# Shaping a nanobody against a bacterial AMP-binding protein

The target, an AMP-binding protein from Paraburkholderia sediminicola (possibly a single domain of it): RVALPFEPVTVSIEAQARVRPDAIAVCCEGESLTYAQLDAWSNRIAHRLVALGVQRDERVGVSLERSCALAAALLGVLKAGGAYVPLDPSYPAGRLSAMIADAGVQRVVLQEPDPVFDGCEPV

The starting binder, a 117-residue nanobody: EVQLVESGGGLVQTGGSLRLSCTASGSTFRFYIMGWYRQVPGTQYELVAGISLFDSTDYEDSVKGRFTISRDNAKNTLYLQMNSLKPEDTGMYYCAGYSSSSRSTSWGQGTQVTVSS

Backbone model:
Amino acid sequence: RVALPFEPVTVSIEAQARVRPDAIAVCCEGESLTYAQLDAWSNRIAHRLVALGVQRDERVGVSLERSCALAAALLGVLKAGGAYVPLDPSYPAGRLSAMIADAGVQRVVLQEPDPVFDGCEPV
Amino acid sequence: EVQLVESGGGLVQTGGSLRLSCTASGSTFRFYIMGWYRQVPGTQYELVAGISLFDSTDYEDSVKGRFTISRDNAKNTLYLQMNSLKPEDTGMYYCAGYSSSSRSTSWGQGTQVTVSS
Repeated sequence: RVALPFEPVTVSIEAQARVRPDAIAVCCEGESLTYAQLDAWSNRIAHRLVALGVQRDERVGVSLERSCALAAALLGVLKAGGAYVPLDPSYPAGRLSAMIADAGVQRVVLQEPDPVFDGCEPV
Repeated sequence: EVQLVESGGGLVQTGGSLRLSCTASGSTFRFYIMGWYRQVPGTQYELVAGISLFDSTDYEDSVKGRFTISRDNAKNTLYLQMNSLKPEDTGMYYCAGYSSSSRSTSWGQGTQVTVSS
């Protein structure tokens, strides 16, 4: 893969975590993360994905409600080289199953276990 | 892409220390988020310690206070200082890194750490 002519968002956020660690990076409904917190949480997710053997451009499902955790998870998937597939937990199970099958999702970042993802490896 | 080679593993008694090294070649190491991972055969890989582009570190709970991850970008080398080793730390240790800009992940071939009681 050829590097882009400008920095990816992941690299920009990592740089902000160094320069302005205490500045607010993400807000969601009364919760927030600083750049340091966002960087640390997303790195934890990325390291877990690497341990599981995530491949370049692998589709990784993310089934989390709107939250700072969702932001960290999406960033973590990008950092590990994957491509995230949003799997809104409010969708009916049949719709989620179809999305998993269509995108070829084998791994899903979950907040809580759900039978619809029994065929996927939890992150 | 980067090529990674681990060294420094071996046999050590409980309470002993080892320093693992991981040397990168073939690309620019400084753009990789790096980690040390371990595996007991028949199990999943687990992160032991991770280090960001700007030296923020993260450790698995069982090794906090005993292991220290560090990097030297001038030497293209990642280190893991392992102190107060326990038999539970026995396993194959791998360095791995990923770069979101190149969207690549690389793994080393591993170095064995064995801690005798």

The site was largely helical. Target residues Ala46, His47, Val50 and Ala51 formed a mostly nonpolar patch, met by the nanobody's framework and CDR3 loop. CDR2 lay near the target's Glu14, Arg18 and Arg44, while CDR3 also reached Thr10, Lys79 and the loops carrying Asp57 and Gly81. Numbering is sequential along each chain and follows no antibody scheme.

All structures and binding outcomes here were computed, and none was measured. A script chose each mutation and applied it to the running best.

## 1. Ser100Leu

Ser100, in the binder's CDR3, hydrogen-bonded to target Thr10 and rested against Lys79. The Ser100Leu variant's predicted binding matched the starting design's, and the mutation was not kept.

Leucine packed against the target's Thr10, Val11 and Lys79. The added nonpolar contact may have just offset the lost hydrogen bond.

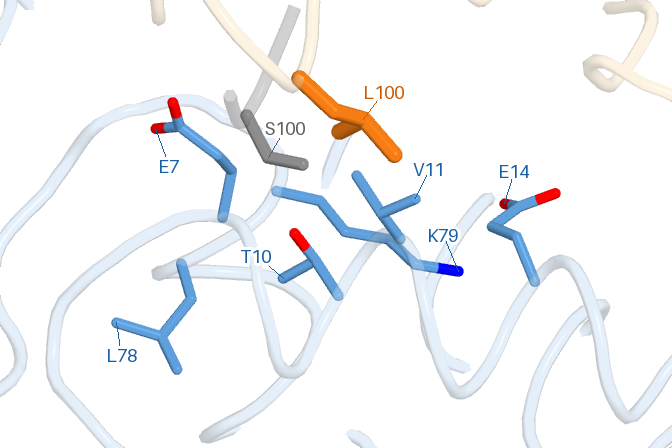
Ser100Leu near target Thr10, Val11 and Lys79, with the old side chain gray, the new one orange and target residues blue. Each close-up shows one of several predicted models, with close polar atoms joined by dashes; the text goes by what most predictions agree on, which may be fewer bonds.

## 2. Arg103Leu

Arg103, also in CDR3, formed a salt bridge with target Asp57 and hydrogen-bonded to the backbone of Gly81 and Gly82. Arg103Leu was predicted to harm binding and was dropped.

Leucine only grazed the target's Arg56, Leu78 and Gly81, and binder Ser100 switched its hydrogen bond from target Thr10 to Glu14. A carboxylate and backbone carbonyls are natural partners for arginine, so losing those pairings probably explained the decline.

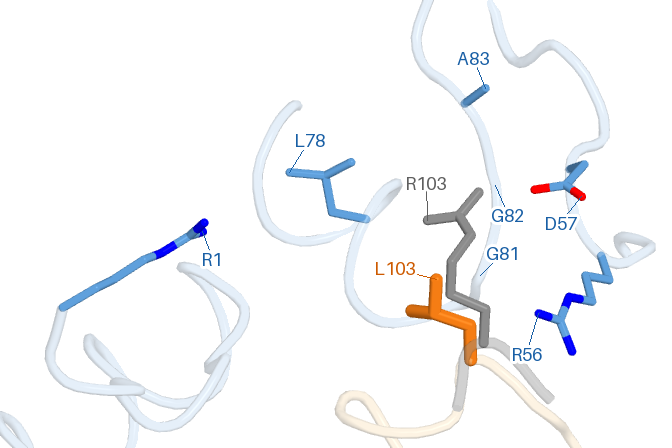
Arg103Leu among target Arg56, Asp57, Leu78 and Gly81.

## 3. Arg103Tyr

Tyrosine next replaced the same arginine, with its links to target Asp57, Gly81 and Gly82. After Arg103Tyr, the binder was expected to hold more loosely, so arginine stayed.

The ring packed against target Leu78 and Gly81. Binder Ser100 again changed partners, Tyr98 gained a hydrogen bond to the backbone of target Asn43, and CDR2 lost some packing. Bulk apparently could not stand in for arginine's charge and hydrogen bonds.

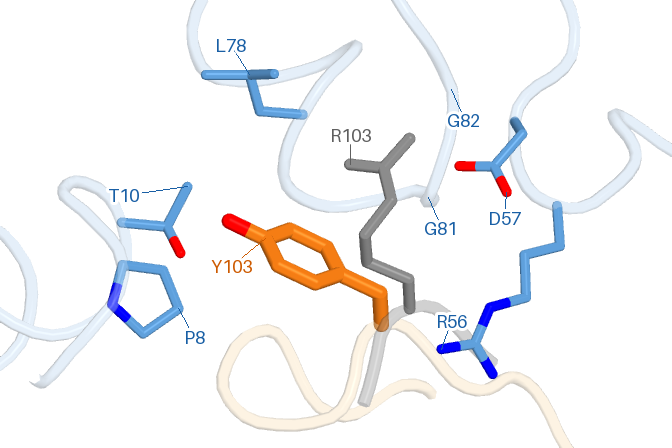
Arg103Tyr beside target Asp57, Leu78, Gly81 and Gly82.

## 4. Leu53Arg

Leu53, in the binder's CDR2, lay against target Glu14. With Leu53Arg, the modelled complex was tighter, and this variant became the running best.

Arginine formed a salt bridge with Glu14. Giving that acid a positive partner seemingly outweighed the loss of binder Phe54's contact with target Ala15.

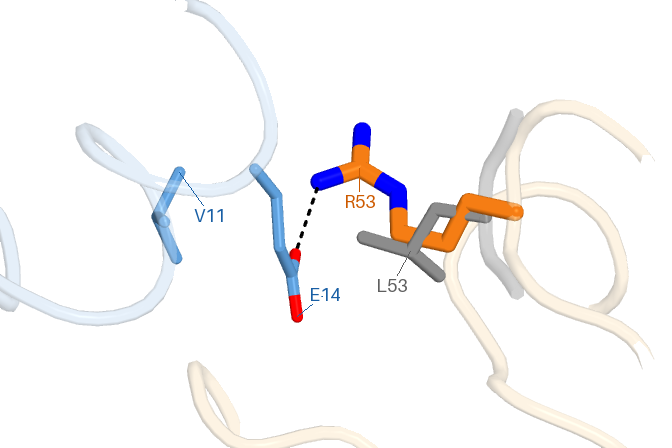
Leu53Arg next to target Val11 and Glu14.

## 5. Thr105Ala

Thr105, in CDR3, packed against target Val50. The prediction for Thr105Ala was reduced binding, and threonine was retained.

Alanine still touched Val50. Binder Tyr98 gained a hydrogen bond to the backbone of target His47, while Arg103's backbone lost one to target Arg56. The smaller side chain may have supported the loop less well, but the contacts gave no clear explanation.

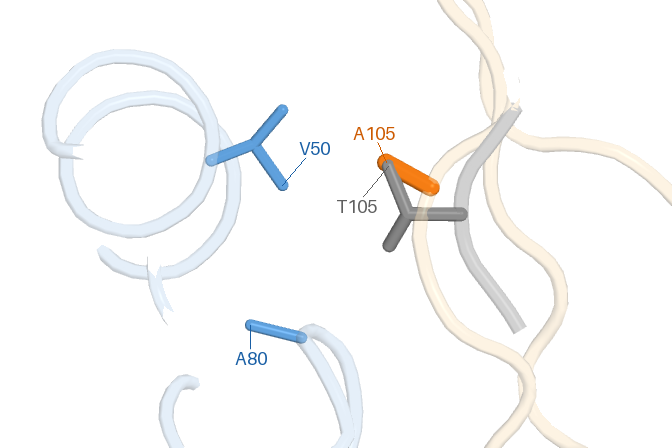
Thr105Ala near target Val50 and Ala80.

## 6. Asp58Glu

Asp58, in CDR2, sat against target Arg44. The Asp58Glu variant's computed binding was level with the running best, which stayed unchanged.

Glutamate kept that contact and hydrogen-bonded to target His47, while binder Tyr37 lost its bond to the His47 backbone. The gain and loss may have cancelled.

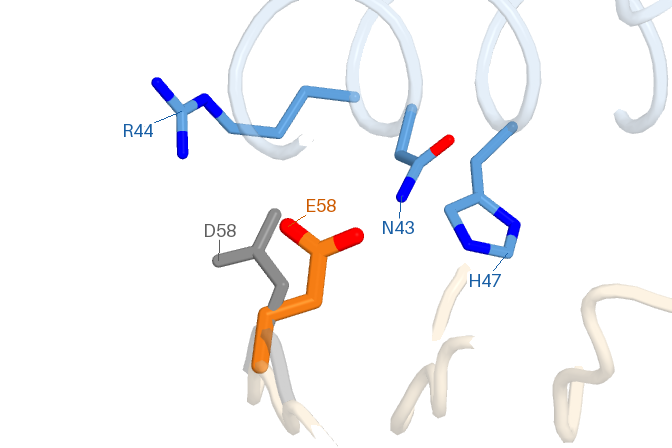
Asp58Glu with target Asn43, Arg44 and His47.

## 7. Ser52Phe

Ser52, in CDR2, only brushed target Asp39 and Asn43. Ser52Phe was predicted to be severely detrimental and was discarded.

The model could not place this binder reliably, leaving no trustworthy contacts to inspect. One plausible reading was that the serine occupied a space too small for a ring.

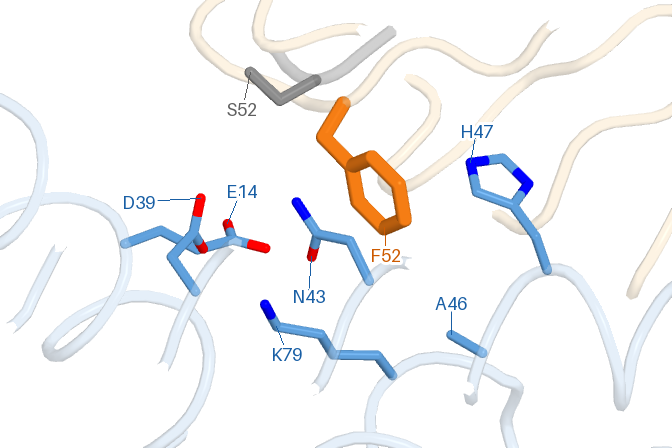
Ser52Phe with target Asp39, Asn43 and His47.

## 8. Tyr98Ile

Tyr98, in CDR3, packed against target Ala46, His47, Val50 and Lys79 and hydrogen-bonded to His47. After Tyr98Ile, the binder was predicted to grip more tightly, making this the new running best.

Isoleucine touched only Ala46 and Val50, and binder Arg103 lost its backbone bond to target Arg56. However, binder Ile33 now packed against target Asn43, and binder Tyr37 against His47. A compact nonpolar side chain may have suited the patch while letting its neighbours settle closer.

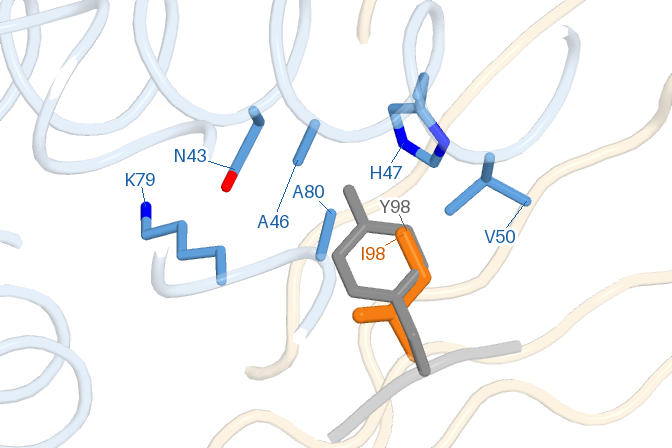
Tyr98Ile facing target Ala46, His47, Val50 and Lys79.

## 9. Asp58Glu

In the updated binder, Asp58 both touched target Arg44 and formed a salt bridge with it. When Asp58Glu was introduced here, the modelled complex was about as tight as before, and aspartate stayed.

Glutamate kept the packing without the salt bridge, suggesting that this particular pairing contributed little.

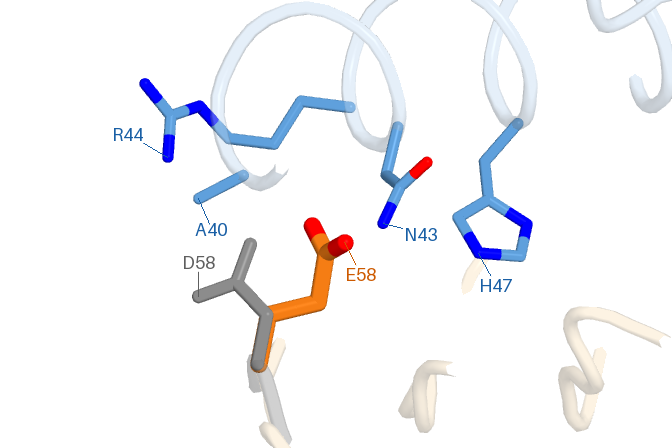
Asp58Glu near target Ala40, Arg44 and His47.

## 10. Ser52Arg

Arginine replaced binder Ser52, which lay at the fringe of target Asp39 and Asn43. The prediction was a steep loss of binding, and the variant was set aside.

Again, no reliable binding arrangement emerged. Arginine could in principle have paired with Asp39, but its result resembled phenylalanine's, pointing to size as the likely problem.

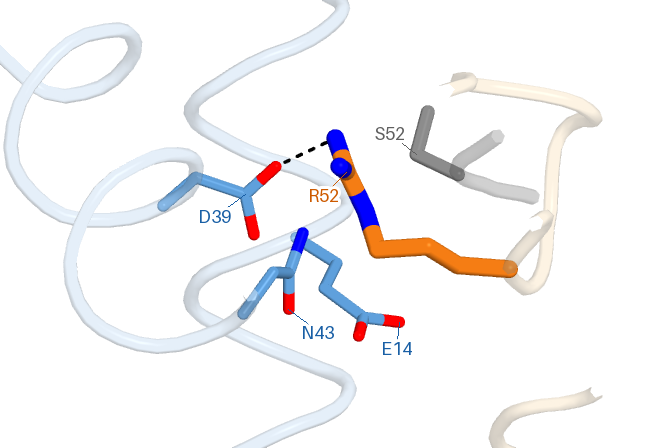
Ser52Arg with target Glu14, Asp39 and Asn43.

## 11. Asp55Gly

Asp55, in CDR2, made no consistent contact with the target. The Asp55Gly variant's predicted binding paralleled the running best, and it was not adopted.

Glycine also stayed clear of the target, although binder Tyr37 lost its packing against target Val50. Position 55 apparently mattered little to the interface.

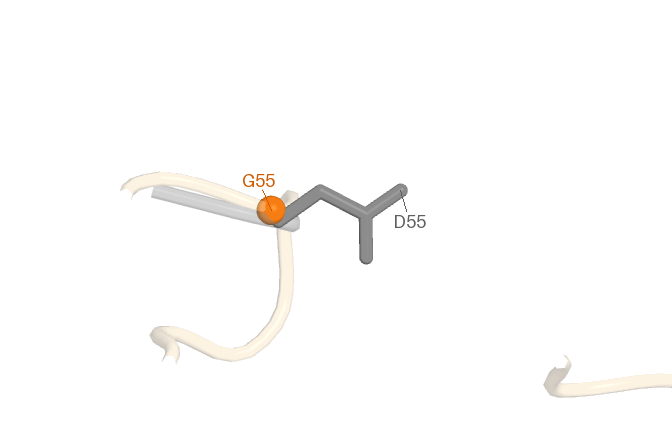
Asp55Gly, with no target residue close enough to be drawn.

## 12. Ser100Leu

Ser100Leu returned in a binder now carrying Arg53 and Ile98. The serine hydrogen-bonded to target Thr10 and packed against Thr10 and Lys79. The mutation was predicted to benefit binding and joined the running best.

Leucine contacted the target's Thr10, Val11, Lys79 and now Glu14, which binder Arg53 also packed against. Meanwhile, binder Ile33, Tyr37 and Ile98 lost contacts with target Asn43, the His47 backbone and Ala46, respectively. The intervening mutations may have positioned leucine to cover more surface than in variant 1, though neither was tested separately for this effect.

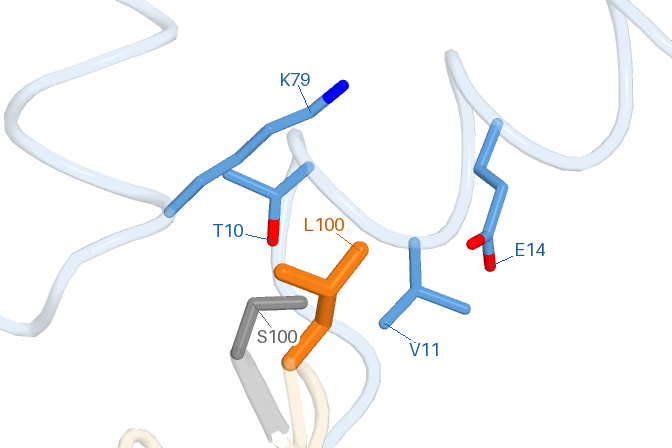
Ser100Leu among target Thr10, Val11, Glu14 and Lys79.

## 13. Ser101Ala

Ser101, in CDR3, made glancing contact with target Pro8 and Val11. After Ser101Ala, the binder was expected to bind much as before, so serine remained.

Alanine just reached Val11. The hydroxyl had no hydrogen-bond partner on the target, so removing it probably cost little.

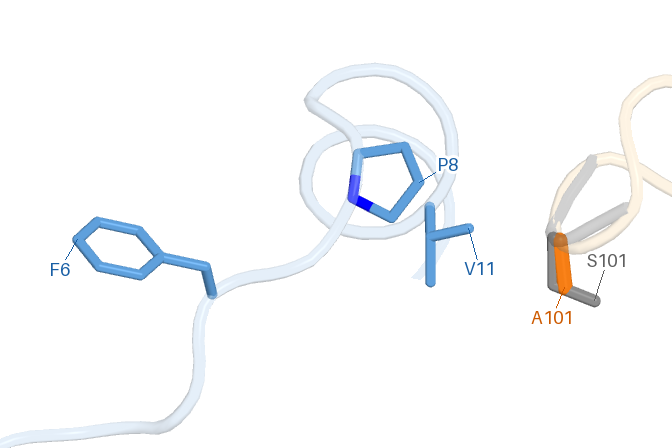
Ser101Ala near target Phe6, Pro8 and Val11.

## 14. Asp58Glu

With Leu100 in place, binder Asp58 still had its packing and salt bridge with target Arg44. When Asp58Glu was introduced, the modelled complex was essentially no tighter or weaker, and the mutation was left out.

Glutamate again retained only the packing. Either acid seemed acceptable here.

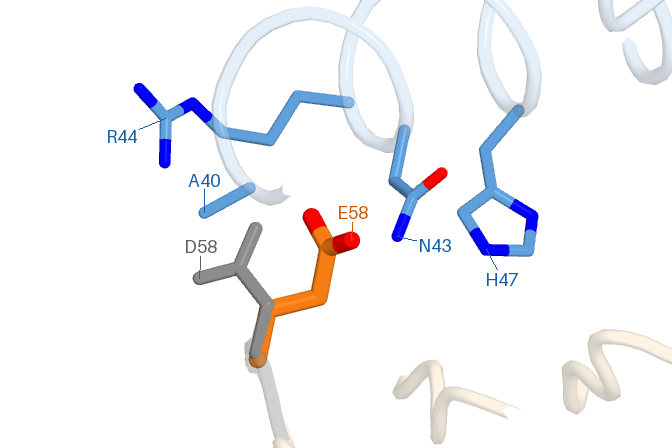
Asp58Glu beside target Asn43, Arg44 and His47.

## 15. Ser56Asn

Ser56, in CDR2, had no lasting contact with the target. Ser56Asn was predicted to leave binding about the same and was not carried forward.

Asparagine found no partner either, as would be expected for a position away from the interface.

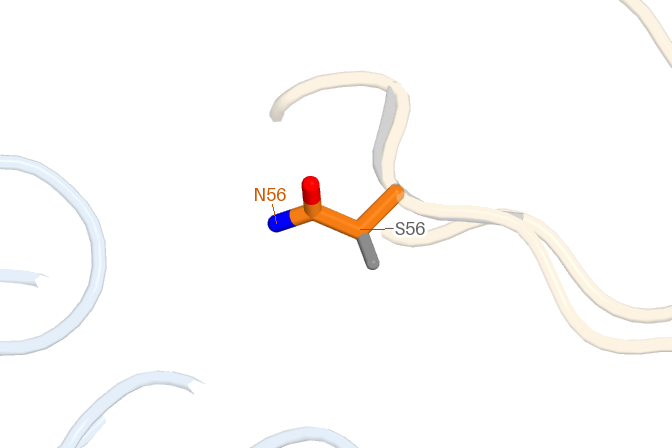
Ser56Asn, with no target residue within drawing range.

## 16. Phe54Gly

Phe54, in CDR2, packed against target Glu14 and Arg18. The Phe54Gly variant's computed binding roughly equalled the running best, which kept its phenylalanine.

Glycine scarcely reached either residue. Binder Arg53 now packed against target Arg18, despite their like charges, and binder Ile33 regained contact with target Asn43. These shifts may have compensated, or the ring may have contributed little.

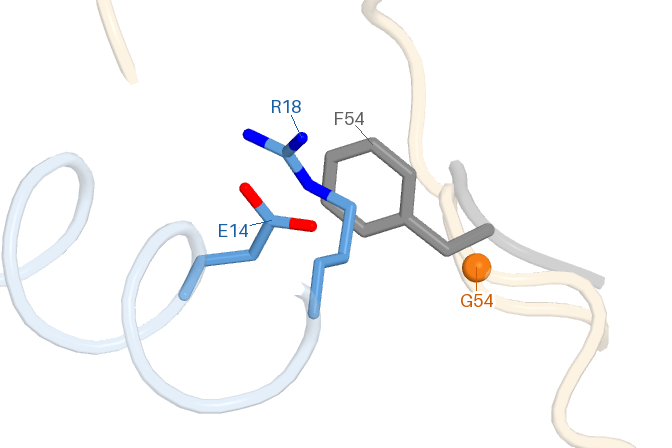
Phe54Gly opposite target Glu14 and Arg18.

## 17. Arg53Tyr

Binder Arg53 packed against target Glu14 and formed a salt bridge with it. Arg53Tyr was predicted to be detrimental to binding, so arginine was kept.

Tyrosine preserved the packing but lost the salt bridge, and a renewed contact between binder Ile33 and target Asn43 did not make up for it. Together with the original leucine, this suggested that charge was what mattered.

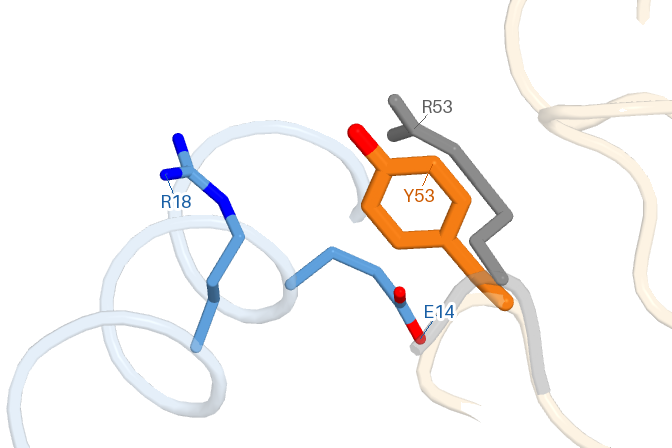
Arg53Tyr near target Glu14 and Arg18.

## 18. Phe54Met

Methionine replaced binder Phe54, whose ring rested on target Glu14 and Arg18. After Phe54Met, the binder was predicted to hold about as well, and the running best stood.

Methionine kept those contacts and added target Ala17. Since glycine had also been tolerated, packing here probably counted for little.

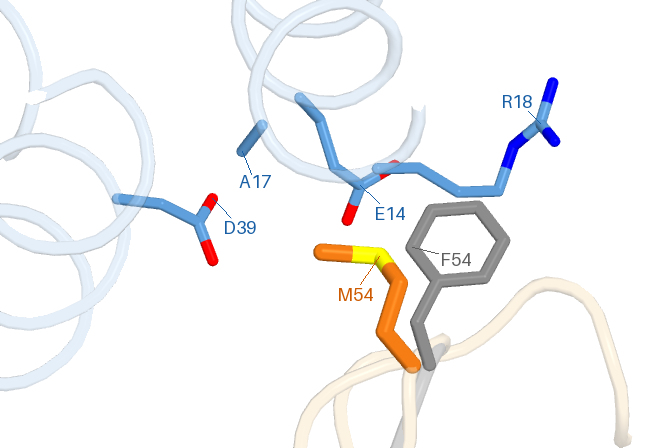
Phe54Met with target Glu14, Ala17 and Arg18.

## 19. Ser52Thr

Ser52Thr added a methyl group to the binder serine that skimmed target Asp39 and Asn43. The modelled complex was about equally tight, and the mutation was not retained.

Threonine touched the same residues just as lightly, while binder Trp107 picked up contact with target Ala51. This fitted the idea of a space that admitted only small side chains.

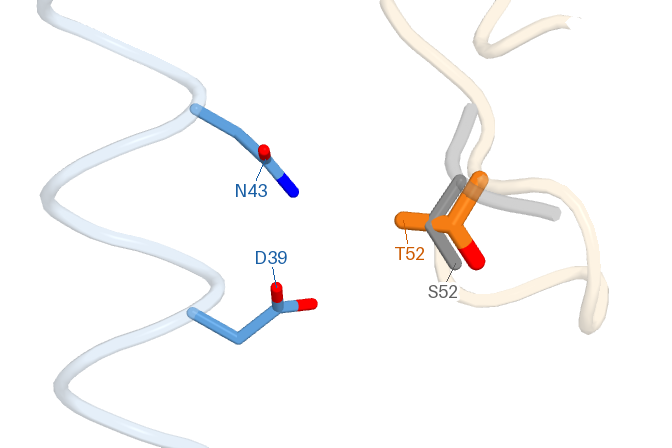
Ser52Thr next to target Asp39 and Asn43.

## What this target wants

The best design overall carried Leu53Arg, Tyr98Ile and Ser100Leu: EVQLVESGGGLVQTGGSLRLSCTASGSTFRFYIMGWYRQVPGTQYELVAGISRFDSTDYEDSVKGRFTISRDNAKNTLYLQMNSLKPEDTGMYYCAGISLSSRSTSWGQGTQVTVSS

Its interface was modelled with confidence, and it was predicted to bind far better than the starting nanobody.

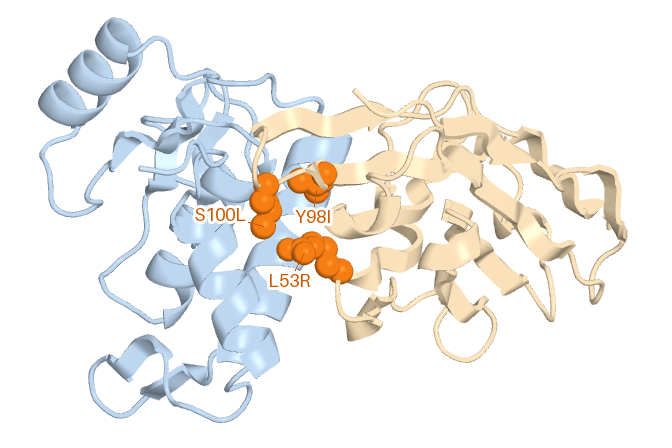
The final complex, with the target pale blue, the binder pale orange and side chains that differ from the start as orange spheres.

The predictions favored arginine at binder positions 53 and 103, paired with target Glu14 and Asp57, with Arg103 also bonding to the target's Gly81 backbone. They favored aliphatic side chains in CDR3: isoleucine at 98 against target Val50, and leucine at 100 across target Thr10, Val11, Glu14 and Lys79. The leucine's advantage appeared only once Arg53 and Ile98 were present.

Binder framework residues Tyr37, Tyr45, Leu47 and Trp107 covered the target's His47, Val50 and Ala51, and binder Gln44 hydrogen-bonded to target Glu121, though none of these was mutated. Binder position 58 accepted either acid opposite target Arg44, and positions 54, 55, 56 and 101 tolerated the changes tried.

The predictions argued against uncharged replacements for either arginine and against trimming binder Thr105 to alanine. Most strongly, they disfavored bulk at binder position 52, where the side chain was best kept as small as serine or threonine.